User: The target is an archaeal trans-aconitate 2-methyltransferase: MINTNDLTSDYIRDLNPKEVLDLGCGKGRISLMFLKKGSNVVGVDKKTNEICQKNFKFINSDILDFKIDKKYDLIIASLVLHFLEKSDAIRIIRDIKENTSENGYNLLLCLSKKDDFYKKGNFYPDLDEVKKIYSDWKIVKSTQDFTPIEEHGGLKPHRHNIVFVLAKK

The starting nanobody, numbered sequentially along its chain, is: EVQLVESGGGLVQPGGSLRLSCTASGMGDGFYMMGWYRQAPGNQRELAATITIGGSKYYADSVKGRFTISRDKNTVYLQMNSLKPEDTAVYYCHLWIQRSRSDESEYWGQGTQVTVSS

The predicted pose of the binder on its target:
Amino acid sequence: MINTNDLTSDYIRDLNPKEVLDLGCGKGRISLMFLKKGSNVVGVDKKTNEICQKNFKFINSDILDFKIDKKYDLIIASLVLHFLEKSDAIRIIRDIKENTSENGYNLLLCLSKKDDFYKKGNFYPDLDEVKKIYSDWKIVKSTQDFTPIEEHGGLKPHRHNIVFVLAKK
Amino acid sequence: EVQLVESGGGLVQPGGSLRLSCTASGMGDGFYMMGWYRQAPGNQRELAATITIGGSKYYADSVKGRFTISRDKNTVYLQMNSLKPEDTAVYYCHLWIQRSRSDESEYWGQGTQVTVSS
């Protein structure tokens, strides 16, 4: 059983990227981890967050509409691709792969078809599907597992099945 | 604007059955869970049953085996069989929806009374 916060910390411990793109950054928890390490971070989300740090740039945009205009050393898509239809998610993955610097990384945290909230037609890959998408890259770390049973927002117990991949160009 | 329209409550004798329904209008697309909470007089509101967009279901222990939750598109149903006096409560439809990483909301229906009495 996997805690996503602990897993994220373990997976990125040795990464020291200069330029980071955080797609669907939410409240910016992962962005803050890299800001603390001295990275320049661009965060993209439909709703603003309250991060006020020198090296952070927030872009208020739907990730479907955001145009990547430079190469990044690390591009993150964490817990966002399941909101998208499969074809749109695959297009975004192609875009982030293309706009990753040589020897740079992509970090994906996805929900699989085993997830309690699986929605047919949206992007819910298993681990093998993500590995196939990144078959031309080196898979540095990867896992697929259930989270602990969760309760939030008045919801009663539910469980996610996550797919976590760190890939190097 | 999201609206939850509930129906199906009423008065029934012990051992009887009722079927509640709740239709969510204006909810849009999202990552969601719908369900039923209930509140008896003098008590706190408690969960009875939920169902996710993916079809995963949860039941409180007090209703397992007697209540069945189901969903057809944006309408959720609660089939209540073998009703007991302790099931008497106002039943509230509940929607939790997340439309993006940073956009989540919840909504409540106005409630429908279920009374189980001789």
């Amino acid at each position: 059983m996997i805690n996503t916060n602990d897993l994220t910390s373990d997976y990125i411990r040795d990464l020291n990227p200069k330029e980071v793109l955080d797609l669907g950054c939410g409240k910016g928890r992962i962005s803050l981890m890299f800001l603390k390490k001295g990275s320049n971070v661009v965060g993209v989300d439909k709703k603003t967050n309250e991060i006020c740090q020198k090296n952070f740039k927030f872009i208020n945009s739907d990730i479907l509409d955001f145009k990547i205009d430079k190469k990044y050393d690390l591009i993150i898509a964490s817990l966002v691709l399941h909101f998208l239809e499969k074809s749109d998610a695959i297009r975004i993955i192609r875009d982030i792969k293309e706009n990753t610097s040589e020897n740079g990384y992509n970090l994906l945290l996805c929900l699989s078809k085993k997830d309690d909230f699986y929605k047919k037609g949206n992007f819910y890959p298993d681990l093998d599907e993500v590995k196939k998408i990144y078959s031309d890259w080196k898979i540095v770390k990867s896992t697929q597992d259930f989270t602990p049973i969760e309760e939030h927002g008045g919801l009663k117990p539910h469980r996610h099945n996550i797919v976590f991949v760190l890939a190097k160009k | 604007e999201v609206q939850l329209v509930e129906s199906g409550g009423g008065l029934v004798q012990p051992g009887g059955s009722l079927r509640l329904s709740c239709t969510a209008s204006g909810m849009g697309d999202g990552f969601y869970m719908m369900g039923w909470y209930r509140q008896a007089p003098g008590n706190q509101r408690e969960l009875a049953a939920t169902i996710t967009i993916g079809g995963s279901k949860y039941y409180a222990d007090s209703v397992k085996g007697r209540f069945t939750i189901s969903r057809d598109k944006n309408t959720v149903y609660l089939q209540m069989n073998s009703l007991k006096p302790e099931d008497t409560a106002v039943y509230y439809c509940h929607l939790w929806i997340q439309r993006s990483r940073s956009d989540e909301s919840e909504y409540w229906g106005q409630g429908t009374q279920v009374t189980v009495s001789s």

Expert: All structures and outcomes here are model predictions, and none has been checked by experiment.

User: Is predicted binding up, down or flat after Arg99Gln, with the starting design as the baseline?

Expert: Down. Either side chain at this CDR3 position only grazes the target's Phe83, so direct contacts explain little. The loss may be indirect: the binder's Phe31 leaves the target's Leu111 and His160, and its Arg101 leaves Leu79.

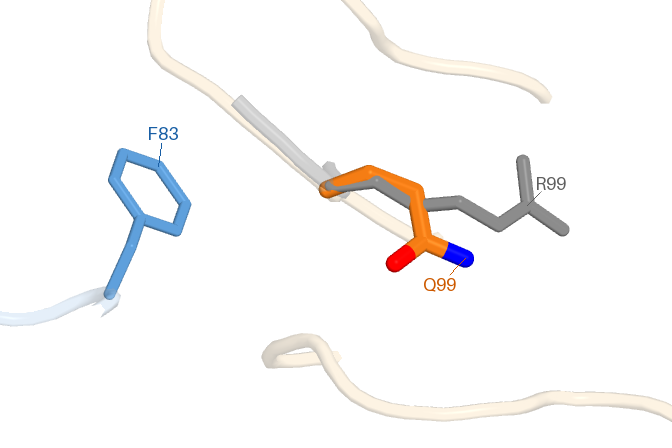
Arg99Gln beside the target's Phe83, with the old side chain gray, the new one orange and target residues blue. Dashes in these pictures mark polar contacts in a single prediction; the text follows the consensus of the predictions, so the two can differ.

User: Does the Asp103Val design retain less predicted affinity than the baseline?

Expert: Yes, it retains less. Asp103 in CDR3 forms a salt bridge with the target's Lys47, whereas valine finds no lasting partner. Giving up that charge pair is the likely cost.

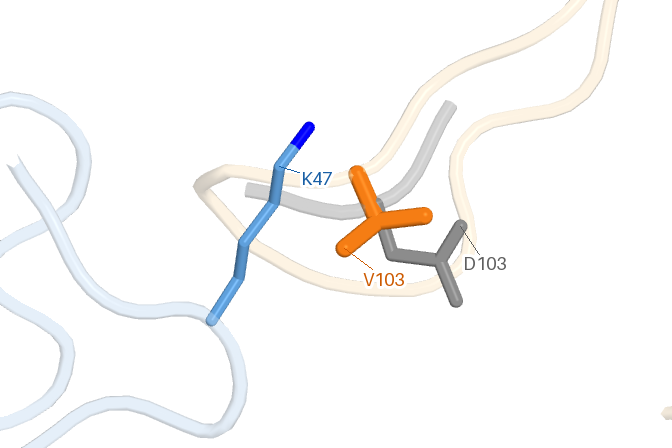
Asp103Val with the target's Lys47.

User: Is Tyr32Phe/Thr52Val predicted to improve on the baseline?

Expert: No, it is a large step backward, with no reliable binding position. Tyr32 in CDR1 only brushes the target's Phe117, while Thr52 in CDR2 rests against Asp116 and Phe117 and hydrogen-bonds to the Asp116 backbone. Both swaps remove a hydroxyl. Threonine's looks the more important, but neither swap is tried alone.

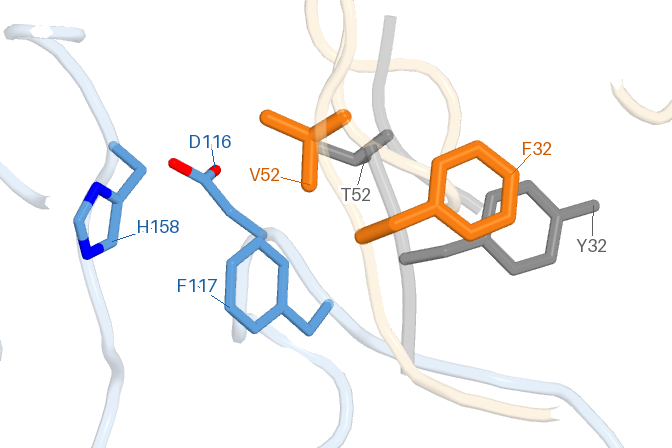
Tyr32Phe/Thr52Val with the target's Asp116, Phe117 and His158.

User: True or false: with Gly54His/Ser56Asn, the binder is expected to bind less well than the baseline.

Expert: True, far less well, and its placement becomes uncertain. In CDR2, Gly54 skims the target's Asp116, Phe117 and Tyr118, and Ser56 hydrogen-bonds to both the side chain and backbone of Asp116. Larger residues may crowd this close approach, though either swap could be responsible.

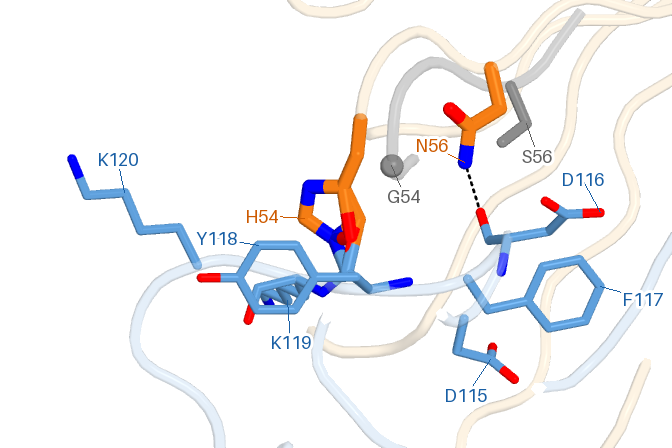
Gly54His/Ser56Asn beside the target's loop from Asp115 to Lys120.

User: Does Ser100Glu cost us any predicted binding?

Expert: Yes, a great deal, and no convincing complex emerges. Ser100 in CDR3 lies lightly against the target's Asp45, Lys46 and Phe83. Glutamate may be too long for that space, or its charge may be repelled by Asp45.

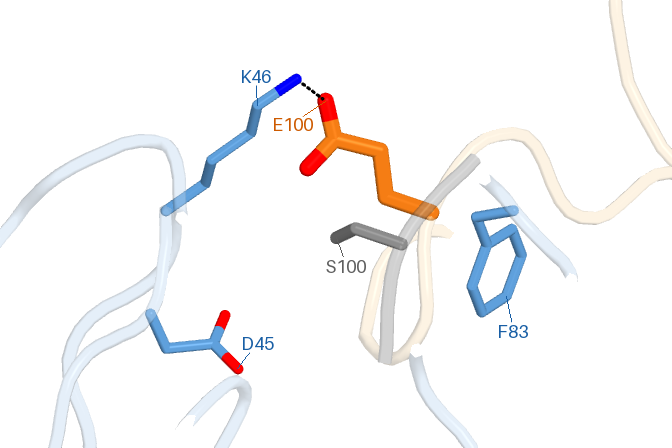
Ser100Glu with the target's Asp45, Lys46 and Phe83.

User: After Phe31Lys, is modelled binding up, down or flat?

Expert: Flat, so the baseline stays. Phe31 in CDR1 nestles among the target's His82, Phe83, Leu111, Phe117 and His160. Lysine keeps only Phe117, while the binder's Ser102 picks up the target's Lys47. The aromatic ring apparently contributes less than its many neighbors suggest.

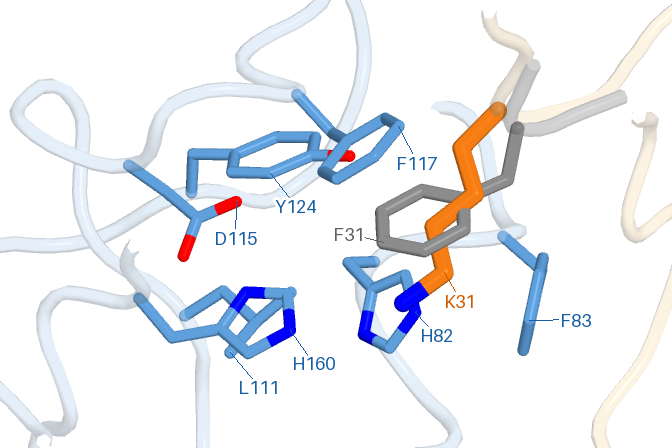
Phe31Lys with the target's His82, Phe83, Leu111, Phe117 and His160.

User: Does Asp29His/Ser100Gly leave less computed affinity than the baseline has?

Expert: Yes, less. Asp29 in CDR1 just reaches the target's Lys119, and histidine holds no steady contact. Gly100 in CDR3 still grazes Phe83, but no longer Asp45 or Lys46. A lost charge attraction or a looser loop could each explain the drop, despite a new hydrogen bond from the binder's Ser102 to the target's Lys27 backbone.

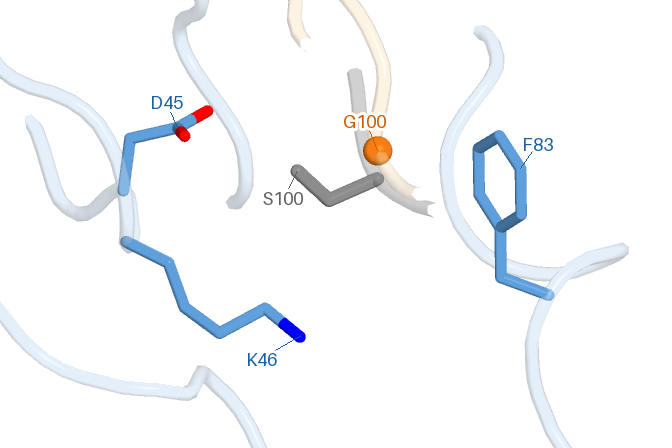
The Ser100Gly swap with the target's Asp45, Lys46 and Phe83.

User: Do the predictions make Met33Val an improvement?

Expert: No, a major setback, leaving the binder without a dependable fit. Met33 in CDR1 lies against the target's Phe117 and Leu155. Valine is also hydrophobic, but may be too short to fill that space.

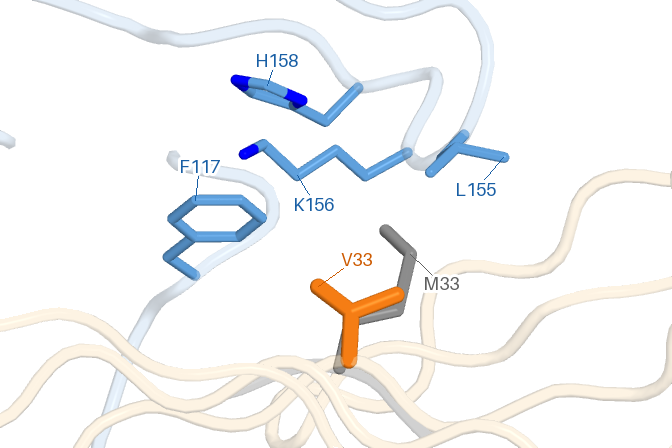
Met33Val with the target's Phe117, Leu155, Lys156 and His158.

User: True or false: with Ile53Trp, predicted binding falls short of the baseline.

Expert: True, by a wide margin. Ile53 in CDR2 fits against the target's Phe117 and Lys119, and with tryptophan no trustworthy arrangement is found. The double ring is probably too bulky here.

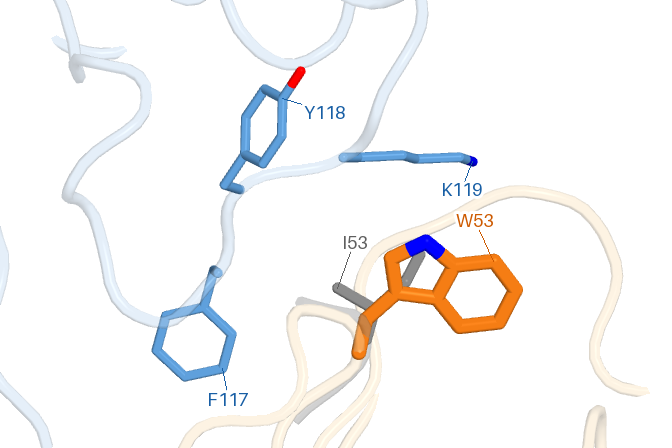
Ile53Trp with the target's Phe117, Tyr118 and Lys119.

User: Is Ser102Arg expected to cost any binding?

Expert: Yes, binding is lost. Ser102 in CDR3 hydrogen-bonds to the target's Asp45. Arginine instead touches Gly26 and Lys47 and bonds to the backbones of Lys47 and Thr48. Meanwhile the binder's Arg101 loses Leu79, and its Phe31 shifts contacts. A long, positive side chain beside the target's Lys47 may be a poor match despite the new bonds.

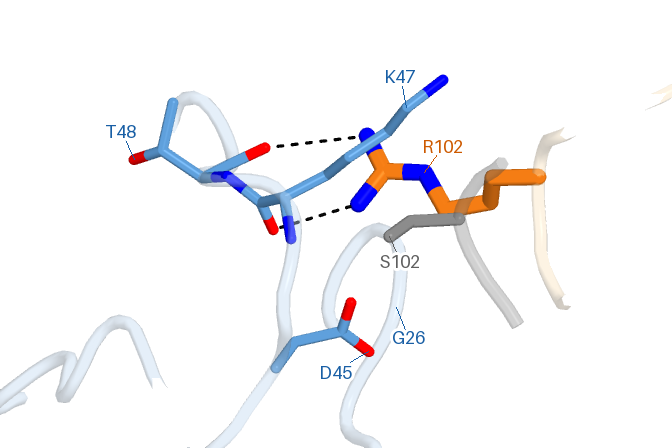
Ser102Arg with the target's Gly26, Asp45, Lys47 and Thr48.

User: And after Ser102Asp, is predicted binding up, down or flat?

Expert: Flat, and the baseline is unchanged. Aspartate also gives up the bond to the target's Asp45, but settles against Gly26 and Lys27 and hydrogen-bonds to the Lys27 backbone. The Asp45 bond therefore seems replaceable when the residue stays short and polar.

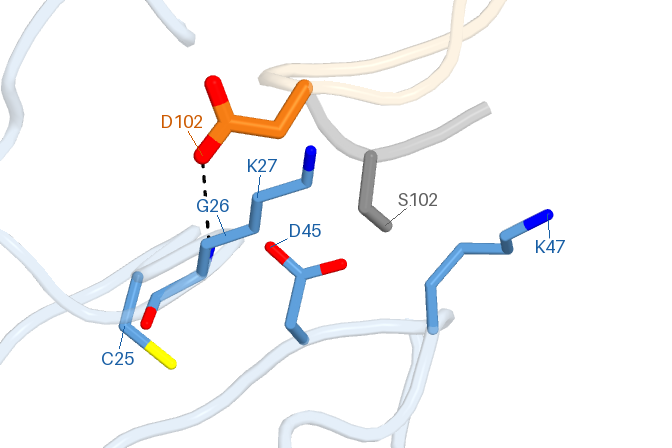
Ser102Asp with the target's Gly26, Lys27, Asp45 and Lys47.

User: Does the Phe31Asp/Arg99Tyr design retain less predicted affinity than the baseline?

Expert: No, it holds more and becomes the baseline. Asp31 keeps only the target's Phe83 and Phe117, and Tyr99, like arginine, merely brushes Phe83. The framework contacts shift too: the binder's Tyr37 gains contact with the target's Leu155 and a hydrogen bond to its backbone, and the binder's Leu47 moves from Lys156 to Pro157. That reseating may explain the gain, but neither swap can be credited separately.

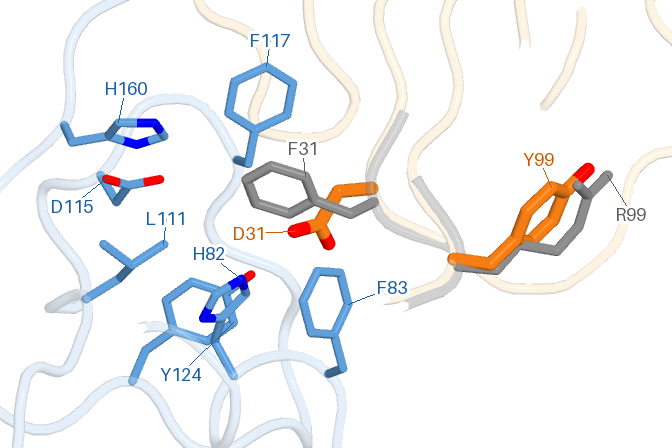
Phe31Asp/Arg99Tyr with target residues including His82, Phe83 and Phe117.

User: Is Tyr58Leu/His94Tyr predicted to improve on this baseline?

Expert: No, it is much worse, with no credible docking. In the baseline, Tyr58 in CDR2 hydrogen-bonds to the target's Asp116 and the Arg159 backbone, and lies against Ile149, Pro157 and His158. Leucine has neither the ring nor the hydroxyl for that role. However, His94, at the base of CDR3, touches the target's Lys156, so enlarging it could also hurt.

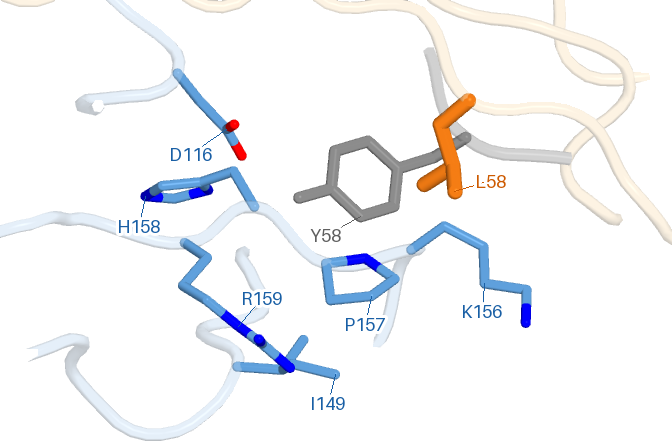
The Tyr58Leu swap with the target's Asp116, Ile149 and Lys156 to Arg159.

User: True or false: with Asp31Ile, modelled binding is weaker than in the baseline.

Expert: False; it is stronger, and this design is the new baseline. Aspartate sits against the target's Phe83 and Phe117, and isoleucine against Phe83 and Lys119. A compact hydrophobic residue plausibly suits this aromatic neighborhood better, although lysine's earlier showing says charge is tolerated. The gain comes even as the binder's Tyr58 loses its hold on the target's Asp116.

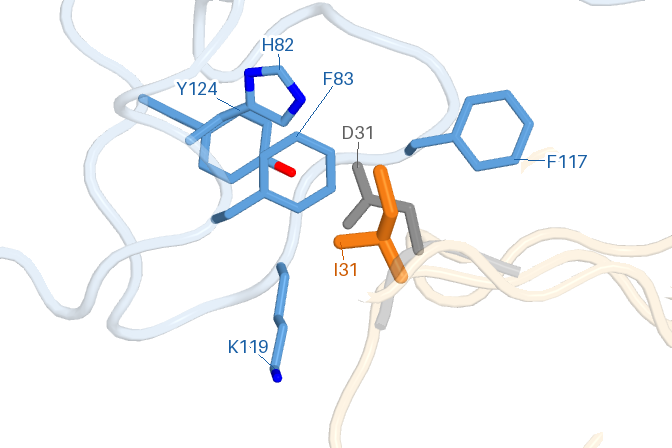
Asp31Ile with target residues including Phe83, Phe117 and Lys119.

User: Does Ser56Gly cost anything in predicted binding?

Expert: No, it gains binding and is carried into the baseline. Serine's hydrogen bond to the target's Asp116 goes, and glycine hardly reaches that residue. In exchange, the binder's Gly54 makes a backbone-to-backbone hydrogen bond with Asp116, and its Tyr58 regains a bond there. Removing the side chain may let CDR2 settle more snugly, which would also fit the poor result of the pair containing Asn56.

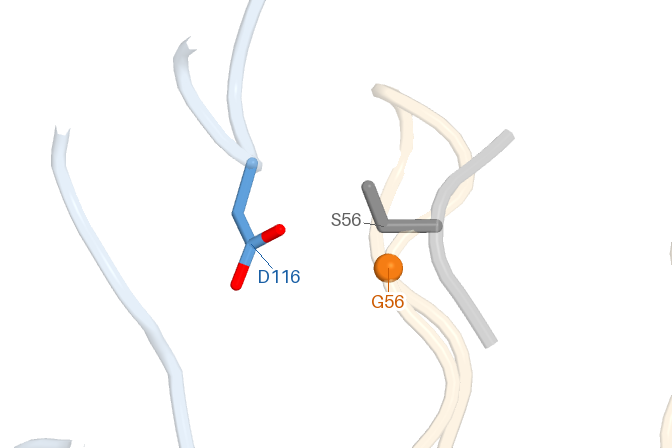
Ser56Gly with the target's Asp116.

User: Up, down or flat: predicted binding after Met33Ile/Ile53Asn?

Expert: Flat, so neither swap is kept. Ile33 preserves methionine's current contacts with the target's Phe117 and Lys156 and adds His158. Asn53 stays against Phe117 and trades the Lys119 contact for hydrogen bonds to the Phe117 and Tyr118 backbones. Both positions seem to accept a similarly sized residue, though one swap could be offsetting the other.

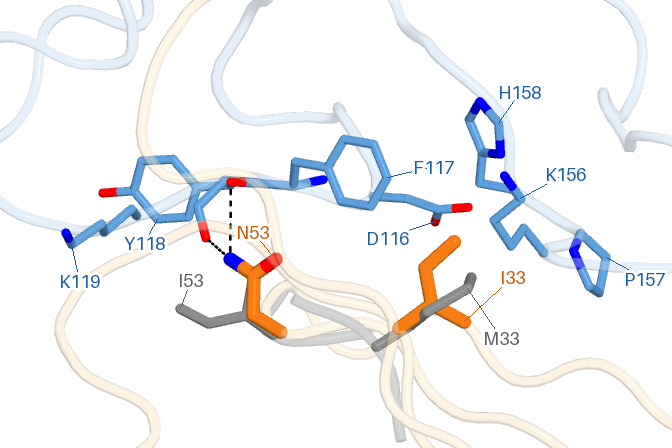
Met33Ile/Ile53Asn with target residues including Phe117, Tyr118, Lys119, Lys156 and His158.

User: Is the Gly55Asn design expected to retain less affinity than the baseline?

Expert: No, about the same, and the baseline stands. Both residues at this CDR2 position have only fleeting contact with the target's Asp116, so the added side chain probably faces solvent.

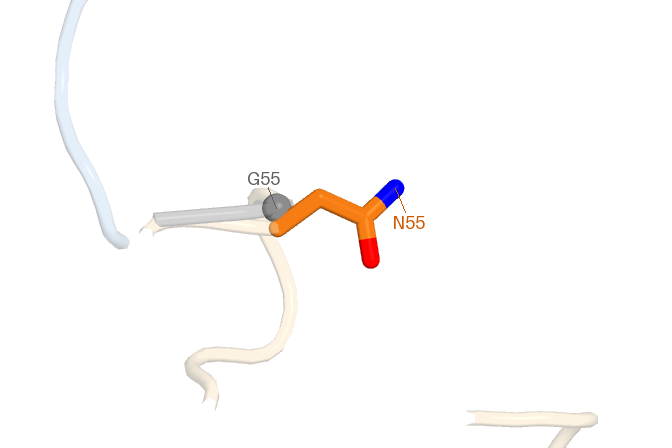
Gly55Asn, with no target residue close enough to be drawn.

User: Is Tyr58Arg/Arg101Phe a predicted improvement on the baseline?

Expert: No, a big step back. Arg58 makes a salt bridge with the target's Asp116 and keeps Pro157, but loses Ile149, His158 and the Arg159 backbone bond. In CDR3, Phe101 still touches the target's Leu79 but cannot make arginine's hydrogen bond to the Ser78 backbone. The binder's Gly54 also loses its bond to Asp116. The salt bridge apparently cannot repay these losses, though the two swaps cannot be judged apart.

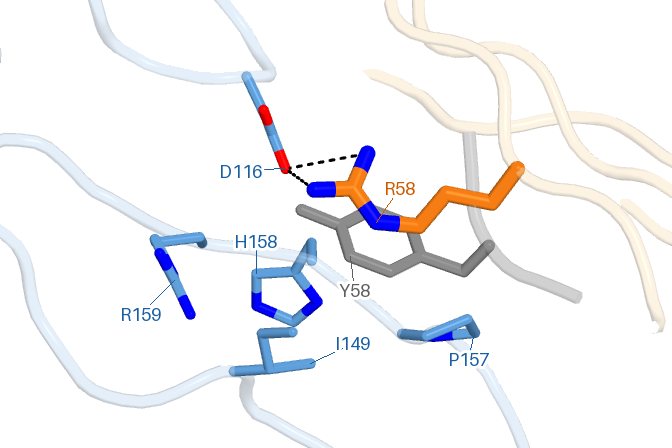
The Tyr58Arg swap with the target's Asp116, Ile149, Pro157, His158 and Arg159.

User: Which design comes out best, and what does this target want from a binder?

Expert: The best carries Phe31Ile/Ser56Gly/Arg99Tyr. It is predicted to bind far better than the start, with a confidently modelled interface.

Its sequence is: EVQLVESGGGLVQPGGSLRLSCTASGMGDGIYMMGWYRQAPGNQRELAATITIGGGKYYADSVKGRFTISRDKNTVYLQMNSLKPEDTAVYYCHLWIQYSRSDESEYWGQGTQVTVSS

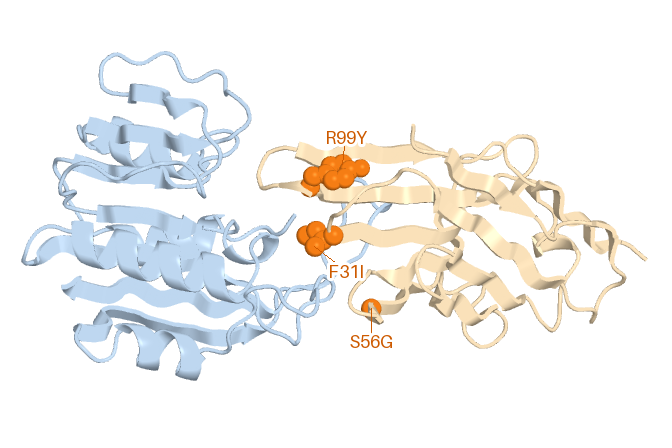
The whole final complex, with the target pale blue, the binder pale orange and the side chains that differ from the start as orange spheres.

The predictions favor a close fit around the target's Asp116 and Phe117. On the binder, that means hydrophobic Ile31, Met33 and Trp96 around Phe117, a medium-sized residue at 53, and Thr52 and Gly54 bonding to the Asp116 backbone, with glycine at 56. Tyr58 links Asp116 to the target's Pro157 to Arg159 stretch, and both designs replacing it fare badly, although each carries a second swap. The binder's Tyr37, Leu47 and His94 hold the neighboring Leu155 to Pro157.

In CDR3, they favor serine at 100, Arg101 bonding to the target's Ser78 backbone, a short polar residue at 102 and aspartate at 103. Tyr99 belongs to the best design, but its own contribution is unresolved. The binder's Asp29 and Glu106 add salt bridges to the target's Lys119 and Lys156.

The predictions argue against valine at binder positions 33 or 103, tryptophan at 53, glutamine at 99, glutamate at 100, arginine at 102, and enlarging 54 and 56 together. Overall, they favor side chains sized to their space over those that simply reach more of the target.